The target is a STAS domain-containing protein from Sporomusa, and the sequence here may be just one domain of it. The site is a helical face, together with neighboring strand and loop residues.

Target: MTLQIRSNEEKVDLLIEGDIYEEHAECLRDMTFSYARRGIKKLDIQLCSTYYISSKGKQCLRLMKDTLDGQGVQVLFKPKL

Starting antibody Fv: VH: QVQLQQSGADLVRPGASVKLSCTASGFTVSGYYMHWVKQRPEQGLEWIGRIFLRAGEIKYAPKFQDKATLTADTSSNTAYLQLSSLTSEDTAVYYCGRGWSLYSWGQGTTLTVSS VL: DIVMTQSQKLMSTSVGDRVSITCKASQIVFFLLAWYQQKPGQSPKPLIYLADTRHTGVPDRFTGSGSGTDFTLTINNVQSDDLADYFCLQFGSLPATFGAGTKLELK

Folding the sequences together gives this model.
Amino acid sequence: MTLQIRSNEEKVDLLIEGDIYEEHAECLRDMTFSYARRGIKKLDIQLCSTYYISSKGKQCLRLMKDTLDGQGVQVLFKPKL
Amino acid sequence: QVQLQQSGADLVRPGASVKLSCTASGFTVSGYYMHWVKQRPEQGLEWIGRIFLRAGEIKYAPKFQDKATLTADTSSNTAYLQLSSLTSEDTAVYYCGRGWSLYSWGQGTTLTVSS
Amino acid sequence: DIVMTQSQKLMSTSVGDRVSITCKASQIVFFLLAWYQQKPGQSPKPLIYLADTRHTGVPDRFTGSGSGTDFTLTINNVQSDDLADYFCLQFGSLPATFGAGTKLELK
Repeated sequence: MTLQIRSNEEKVDLLIEGDIYEEHAECLRDMTFSYARRGIKKLDIQLCSTYYISSKGKQCLRLMKDTLDGQGVQVLFKPKL
Repeated sequence: QVQLQQSGADLVRPGASVKLSCTASGFTVSGYYMHWVKQRPEQGLEWIGRIFLRAGEIKYAPKFQDKATLTADTSSNTAYLQLSSLTSEDTAVYYCGRGWSLYSWGQGTTLTVSS
Repeated sequence: DIVMTQSQKLMSTSVGDRVSITCKASQIVFFLLAWYQQKPGQSPKPLIYLADTRHTGVPDRFTGSGSGTDFTLTINNVQSDDLADYFCLQFGSLPATFGAGTKLELK
């Protein structure tokens, strides 16, 4: 997994390259939770060259999105999960 | 519960090779970043490299590219560090670690290279 | 390679004090920084990851702060059990790199 970050005061773009396994999903969850604590309201996660996402990884990302939505933080996956 | 059990202390001669092991329990090594770290009292902690077996990713610090070889075996749930052409500079404690930010550490393996 | 600088190699303190240990990156690492505690003869113990997030079981008197290049580990109400070496790790850029450490001792 390769990660690139672009941010401003309100929004963060995360560019992710490669397949996503459980650990990658856990890392993304922890990062997005940390951004939310720092006041970020929008997180765009771009999945580039991602041909596989493990089932536990996908579950982790969906729970992450639901949790942050409940806190008023929008998470958008591109493409949609 | 996550545990990393490393192989025991080793005493080797200069010029030899050694293979250190790190056996995991509570998770599958192939699905996590497994790291190796060298510690010497006066030089501190040095990151050797990491392996993510399922994606076929192996990365080394430039200093260790010609010294270290990282492998992992899913059937034994074990990560390995091989060190070649040993010198006294390789005398150190070696740690394995799990996770992108090194969330868990093994107990360390003391390697002594002496004539 | 990103150099992680802990400018204080040794800090003397007393039980009950507040201590701040700093770590500076030579390049931006965002908040991809961890803190570890190590006592003699033991493996490193994770304290903080992502600059400000405590690992499970770490007392709340340990706090991490900072982003970008400047990071601080703060120990409030220092206990005798907190006397150890402390070091940072950046994992935002390969090779991952450690600070040289700060030893915390009783005066």

Nothing here is measured: the structures are computed, and each mutation's effect is inferred from how a prediction rates the interface. H: and L: mark the antibody's heavy and light chains, each numbered sequentially, while unprefixed residues belong to the target. Every step modifies the template, the best design so far.

## Step 1: CDR-H3 and CDR-L1

Problem: What does H:W100V/L:F30L do?

Solution: The pair is predicted to be harmful. H:W100 lies against L3, C27 and M31, and of these valine reaches only C27. L:L30 still meets I5, so the missing tryptophan bulk is a plausible, unproven cause.

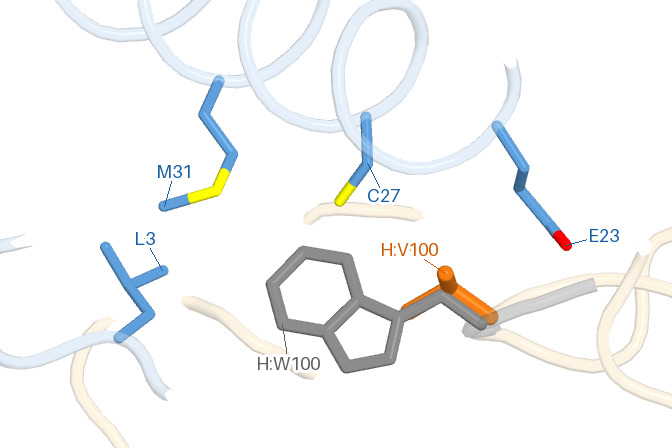
H:W100V beside L3, E23, C27 and M31, with the old side chain gray, the new one orange and target residues blue. Each close-up shows one of several predicted models, with close polar atoms joined by dashes; a bond that most other predictions lack is treated as absent in the text.

## Step 2: CDR-H1 and CDR-H2

Problem: How does H:G31Y/H:F52W/H:E57T fare?

Solution: It is predicted to be very harmful, leaving no reliable pose. In the template, H:F52 rests on Y21 and H24, while H:G31 grazes E23 and H:E57 grazes M1. The two larger side chains may crowd the site.

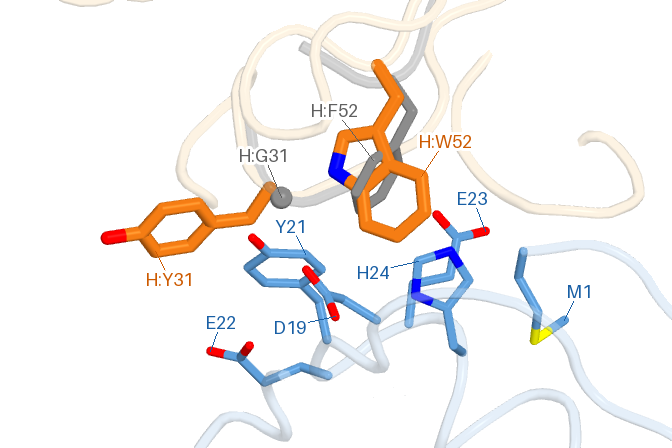
H:F52W/H:G31Y near Y21, E23 and H24, overlaid on the template's pose.

## Step 3: Moving aromatic rings

Problem: What about H:Y32D/H:F52L/H:R54F?

Solution: The predicted harm is large, and placement becomes uncertain. The original residues contact E23, Y21 and H24. Aspartate could repel E23, though the three effects cannot be separated.

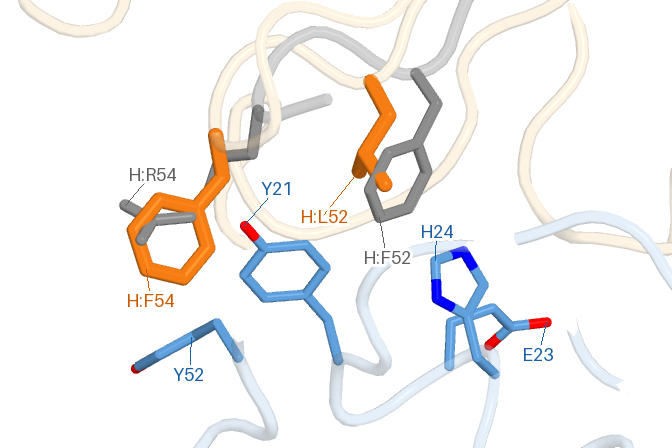
H:F52L/H:R54F around Y21, E23 and H24.

## Step 4: Both CDR2 loops

Problem: What follows from H:R54Y/L:L50T/L:D52E?

Solution: This set is predicted to be very harmful, with no dependable pose. It alters H:R54 on Y21, L:L50 on D30 and M31, and the salt bridges from L:D52 to R37 and R38. Glutamate preserves the charge but lengthens the reach, and threonine offers less hydrophobic surface.

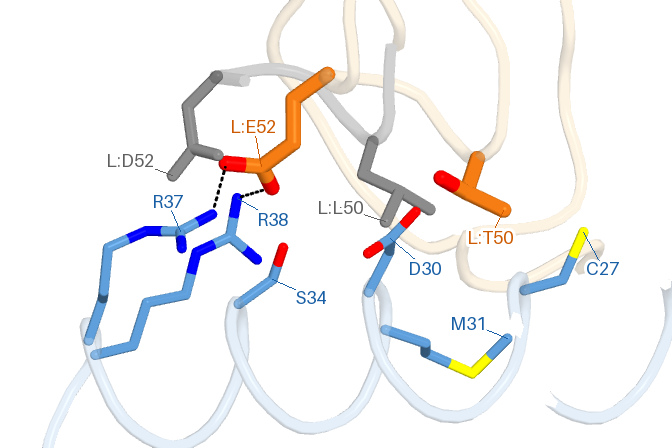
L:D52E/L:L50T near D30, M31, R37 and R38.

## Step 5: Histidine in CDR-L1

Problem: What does L:F30H do alone?

Solution: It is predicted to be helpful and enters the template. Histidine sits on I5 as phenylalanine did, and elsewhere H:A55 gains contact with Y21. A smaller, more polar ring may suit this spot, but the local contacts don't explain the gain.

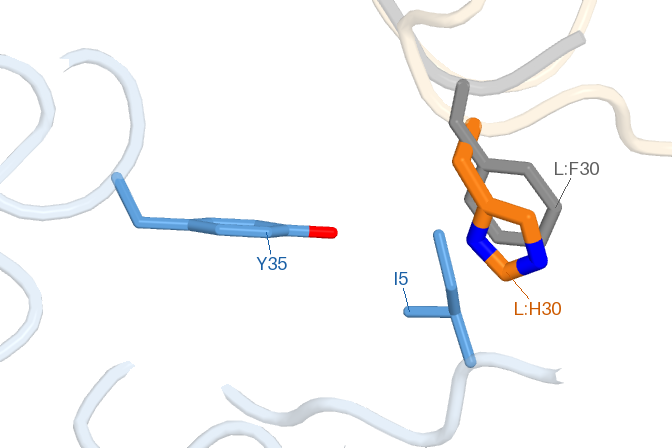
L:F30H beside I5 and Y35.

## Step 6: Alanine and serine

Problem: How does H:Y33A/H:G99S compare?

Solution: Predictions mark it as very harmful, and no convincing pose emerges. H:Y33 hydrogen-bonds to H24 and the M1 backbone, and its own backbone bonds to E23. Alanine cannot supply the side-chain interactions, and serine adds bulk where H:G99 skims E23.

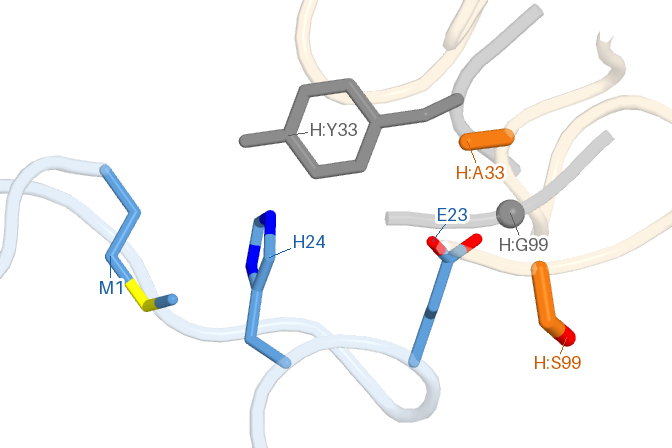
H:Y33A/H:G99S near M1, E23 and H24.

## Step 7: Exchanging aromatics

Problem: What happens with H:F52Y/H:W100F?

Solution: The exchange is predicted to be harmful. H:Y52 retains Y21 and H24. H:F100 keeps C27 and picks up M1 but loses L3 and M31. As in step 1, a smaller residue seems to cover this hydrophobic patch less well, though the added hydroxyl may also matter.

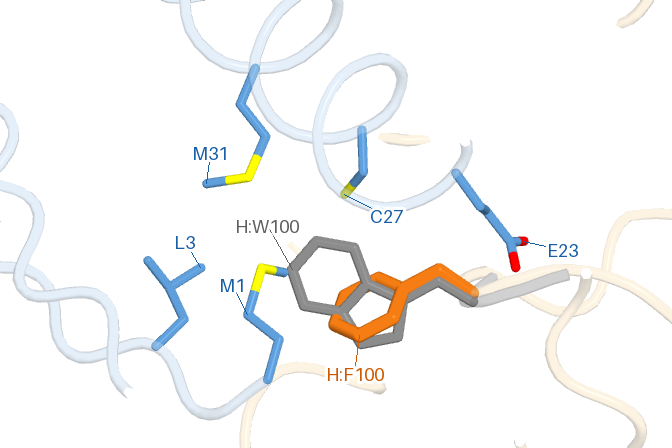
H:W100F among M1, L3, C27 and M31.

## Step 8: Asparagine and leucine

Problem: What is the effect of H:Y32N/H:R54L?

Solution: Together they are predicted to be helpful, and both carry forward. H:N32 only brushes E23, where tyrosine packed. Like arginine, H:L54 lies on Y21 and makes a backbone hydrogen bond to it. An uncharged chain may suit that ring better, but neither mutation can claim the credit.

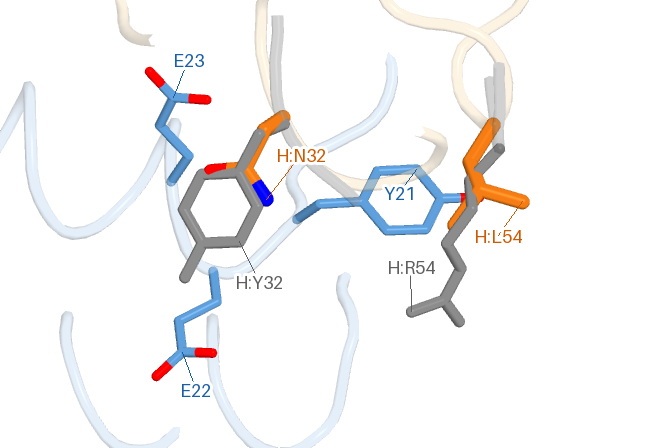
H:R54L/H:Y32N beside Y21, E22 and E23.

## Step 9: CDR-H2 and CDR-L3

Problem: Where does H:E57D/L:F91Y/L:G92L lead?

Solution: The trio, predicted to be helpful, joins the template. The shorter H:D57 keeps glutamate's hydrogen bond to the M1 backbone. Neither ring at L:91 steadily touches the target, while L:L92 newly grazes L3 and I5. Such small contact changes leave the gain unexplained.

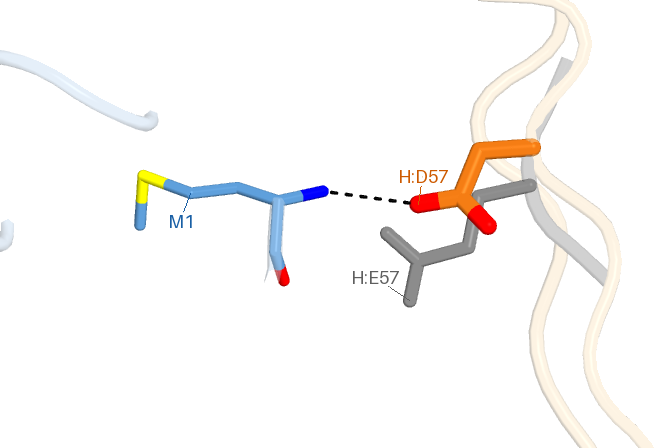
H:E57D beside M1.

## Step 10: Both CDR1 loops

Problem: What does H:Y33R/L:F31Y bring?

Solution: It is predicted to be very harmful. H:R33 forms a salt bridge with E23 but gives up tyrosine's bonds to M1 and H24, and H:D57 also releases M1. L:Y31 keeps Y35 and R38 but loses S34. One new charge pair apparently cannot offset these losses.

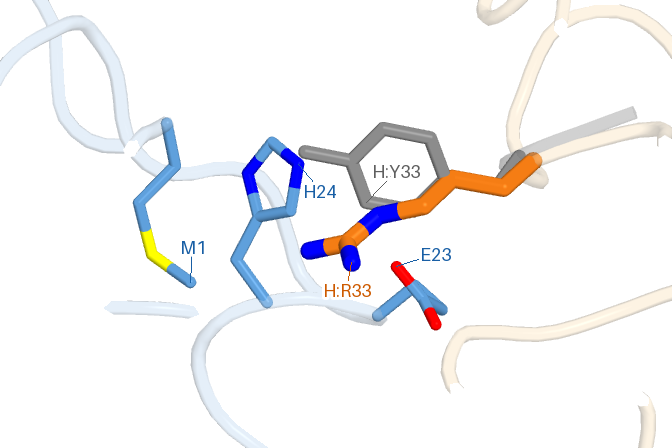
H:Y33R near M1, E23 and H24.

## Step 11: Position H:55

Problem: How does H:A55I fare?

Solution: This mutation is predicted to be harmful. Isoleucine still touches Y21, but the hydrogen bonds from H:L54 to Y21 and H:D57 to M1 disappear. The branched side chain probably nudges the loop out of place.

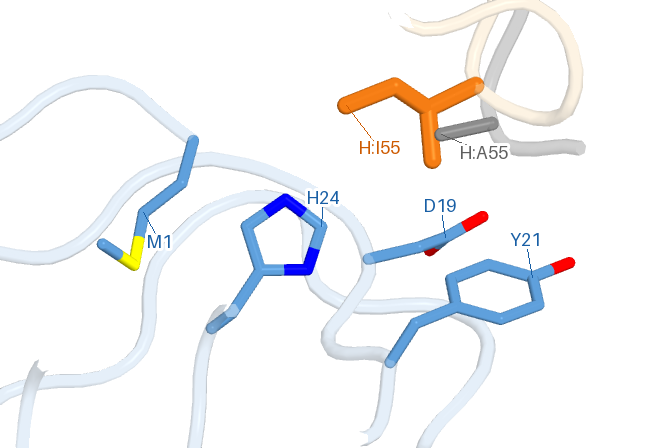
H:A55I near M1, D19, Y21 and H24.

## Step 12: Position H:52

Problem: What does H:F52I do alone?

Solution: By itself, it is predicted to be very harmful. Isoleucine meets E23 and H24 but leaves Y21. The bonds from H:Y33 to H24 and H:W100 to E23 vanish too, suggesting that phenylalanine's flat ring helps seat the surrounding loops.

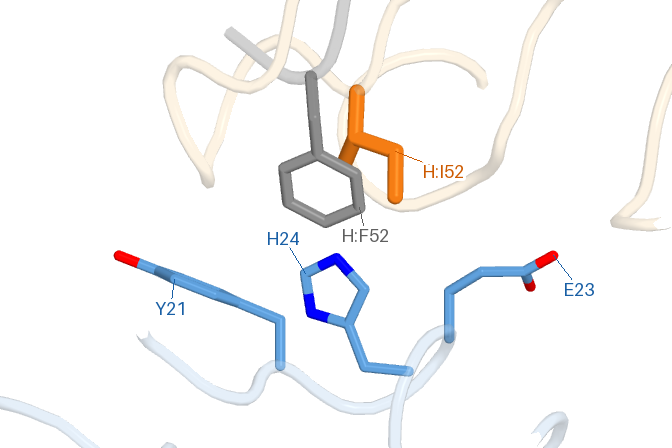
H:F52I beside Y21, E23 and H24.

## Step 13: CDR2 loops and framework

Problem: What about H:F52L/L:Y49D/L:D52N?

Solution: A strongly harmful effect is predicted. H:L52 holds H24 but loses Y21, and the framework residue L:D49 drops tyrosine's faint contact with D30. Neutral L:N52 cannot form salt bridges with R37 and R38, and L:T53 loses its bond to R37. Either chain could be responsible.

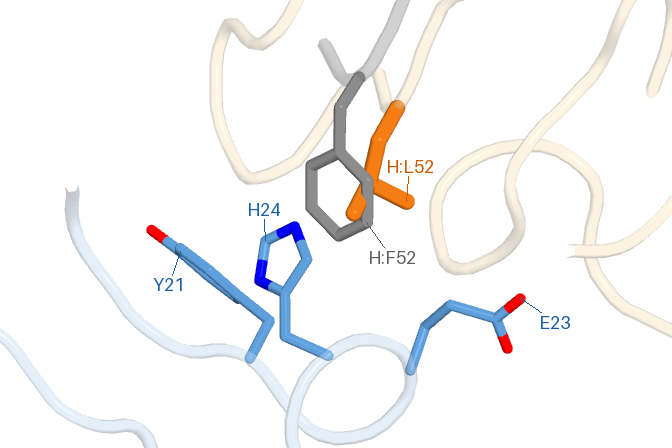
H:F52L beside Y21, E23 and H24.

## Step 14: Two CDR-H2 positions

Problem: How does H:R50I/H:F52L compare?

Solution: The pair is predicted to be very harmful and yields no trustworthy pose. Isoleucine's side chain cannot replace the hydrogen bond from H:R50 to the M1 backbone, and the ring against Y21 and H24 is gone as well.

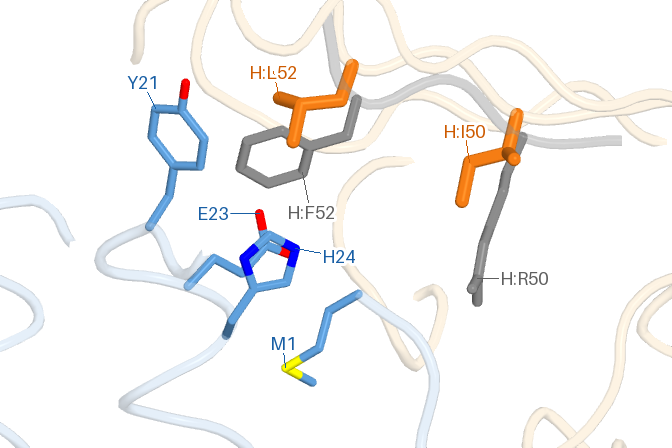
H:F52L/H:R50I near M1, Y21 and H24.

## Step 15: Position H:54

Problem: What does H:L54M change?

Solution: It is predicted to be harmless, about level with the template, which keeps leucine. Methionine preserves both the packing and the backbone bond to Y21, so either nonpolar chain seems to fit.

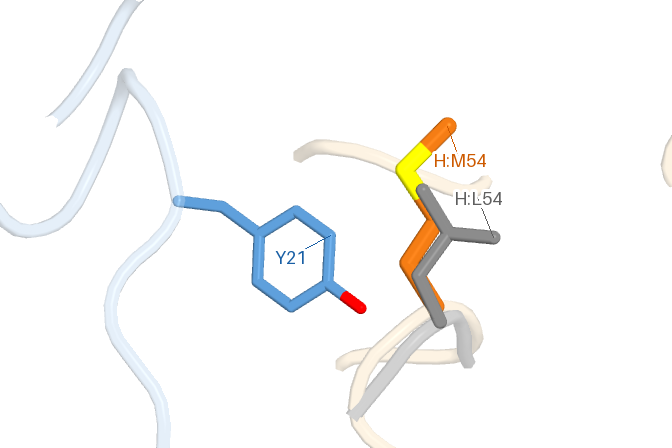
H:L54M beside Y21.

## Step 16: Two valines

Problem: What happens with H:L54V/L:L50V?

Solution: These are predicted to be very harmful together. H:V54 touches Y21 without the backbone bond, and L:V50 trades M31 for S34 and loses its backbone bond to R38. New contacts from L:Y49 to D30 and L:G66 to R38 don't compensate. Valine may be too short, or branch too near the backbone, at either position.

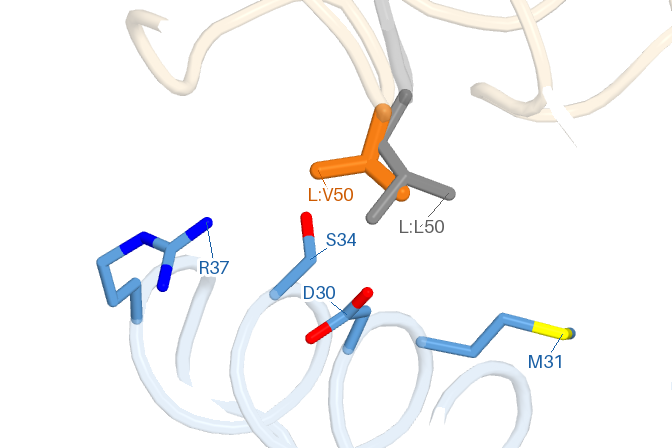
L:L50V near D30, M31, S34 and R37.

## What the target wants

The best design comes from step 9 and carries H:Y32N/H:R54L/H:E57D/L:F30H/L:F91Y/L:G92L. It is predicted to be far better than the start, with a confidently modelled interface.

Final design: VH: QVQLQQSGADLVRPGASVKLSCTASGFTVSGNYMHWVKQRPEQGLEWIGRIFLLAGDIKYAPKFQDKATLTADTSSNTAYLQLSSLTSEDTAVYYCGRGWSLYSWGQGTTLTVSS VL: DIVMTQSQKLMSTSVGDRVSITCKASQIVHFLLAWYQQKPGQSPKPLIYLADTRHTGVPDRFTGSGSGTDFTLTINNVQSDDLADYFCLQYLSLPATFGAGTKLELK

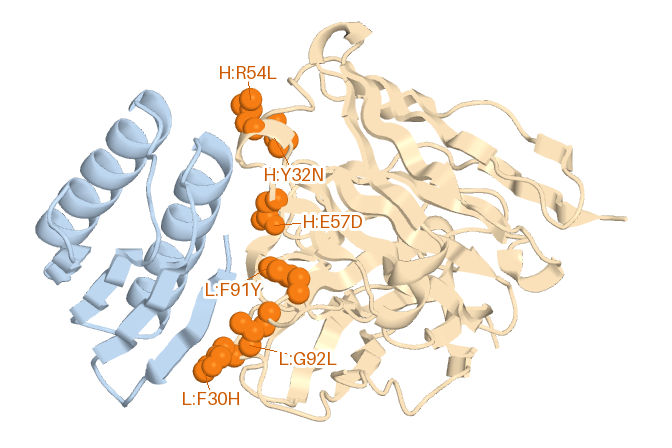
The final complex, with the target pale blue, the binder pale orange and the mutated side chains as orange spheres.

The predictions favor an aromatic core: H:F52 against Y21 and H24, H:Y33 bonding to M1, E23 and H24, and H:W100 covering L3 and C27. Beside Y21, they favor leucine or methionine at H:54 and a small residue at H:55. H:R50 and H:D57 supply hydrogen bonds to the M1 backbone.

On the light chain, they favor histidine over phenylalanine at L:30 beside I5, and retain L:F31 against Y35, L:L50 on D30 and M31, and acidic L:D52 facing R37 and R38.

The clearest changes to avoid are isoleucine at H:52 or H:55, each tested alone. Replacing H:Y33, shrinking H:W100 or L:L50, and neutralizing L:D52 also look unfavorable, although that evidence comes only from combined mutations.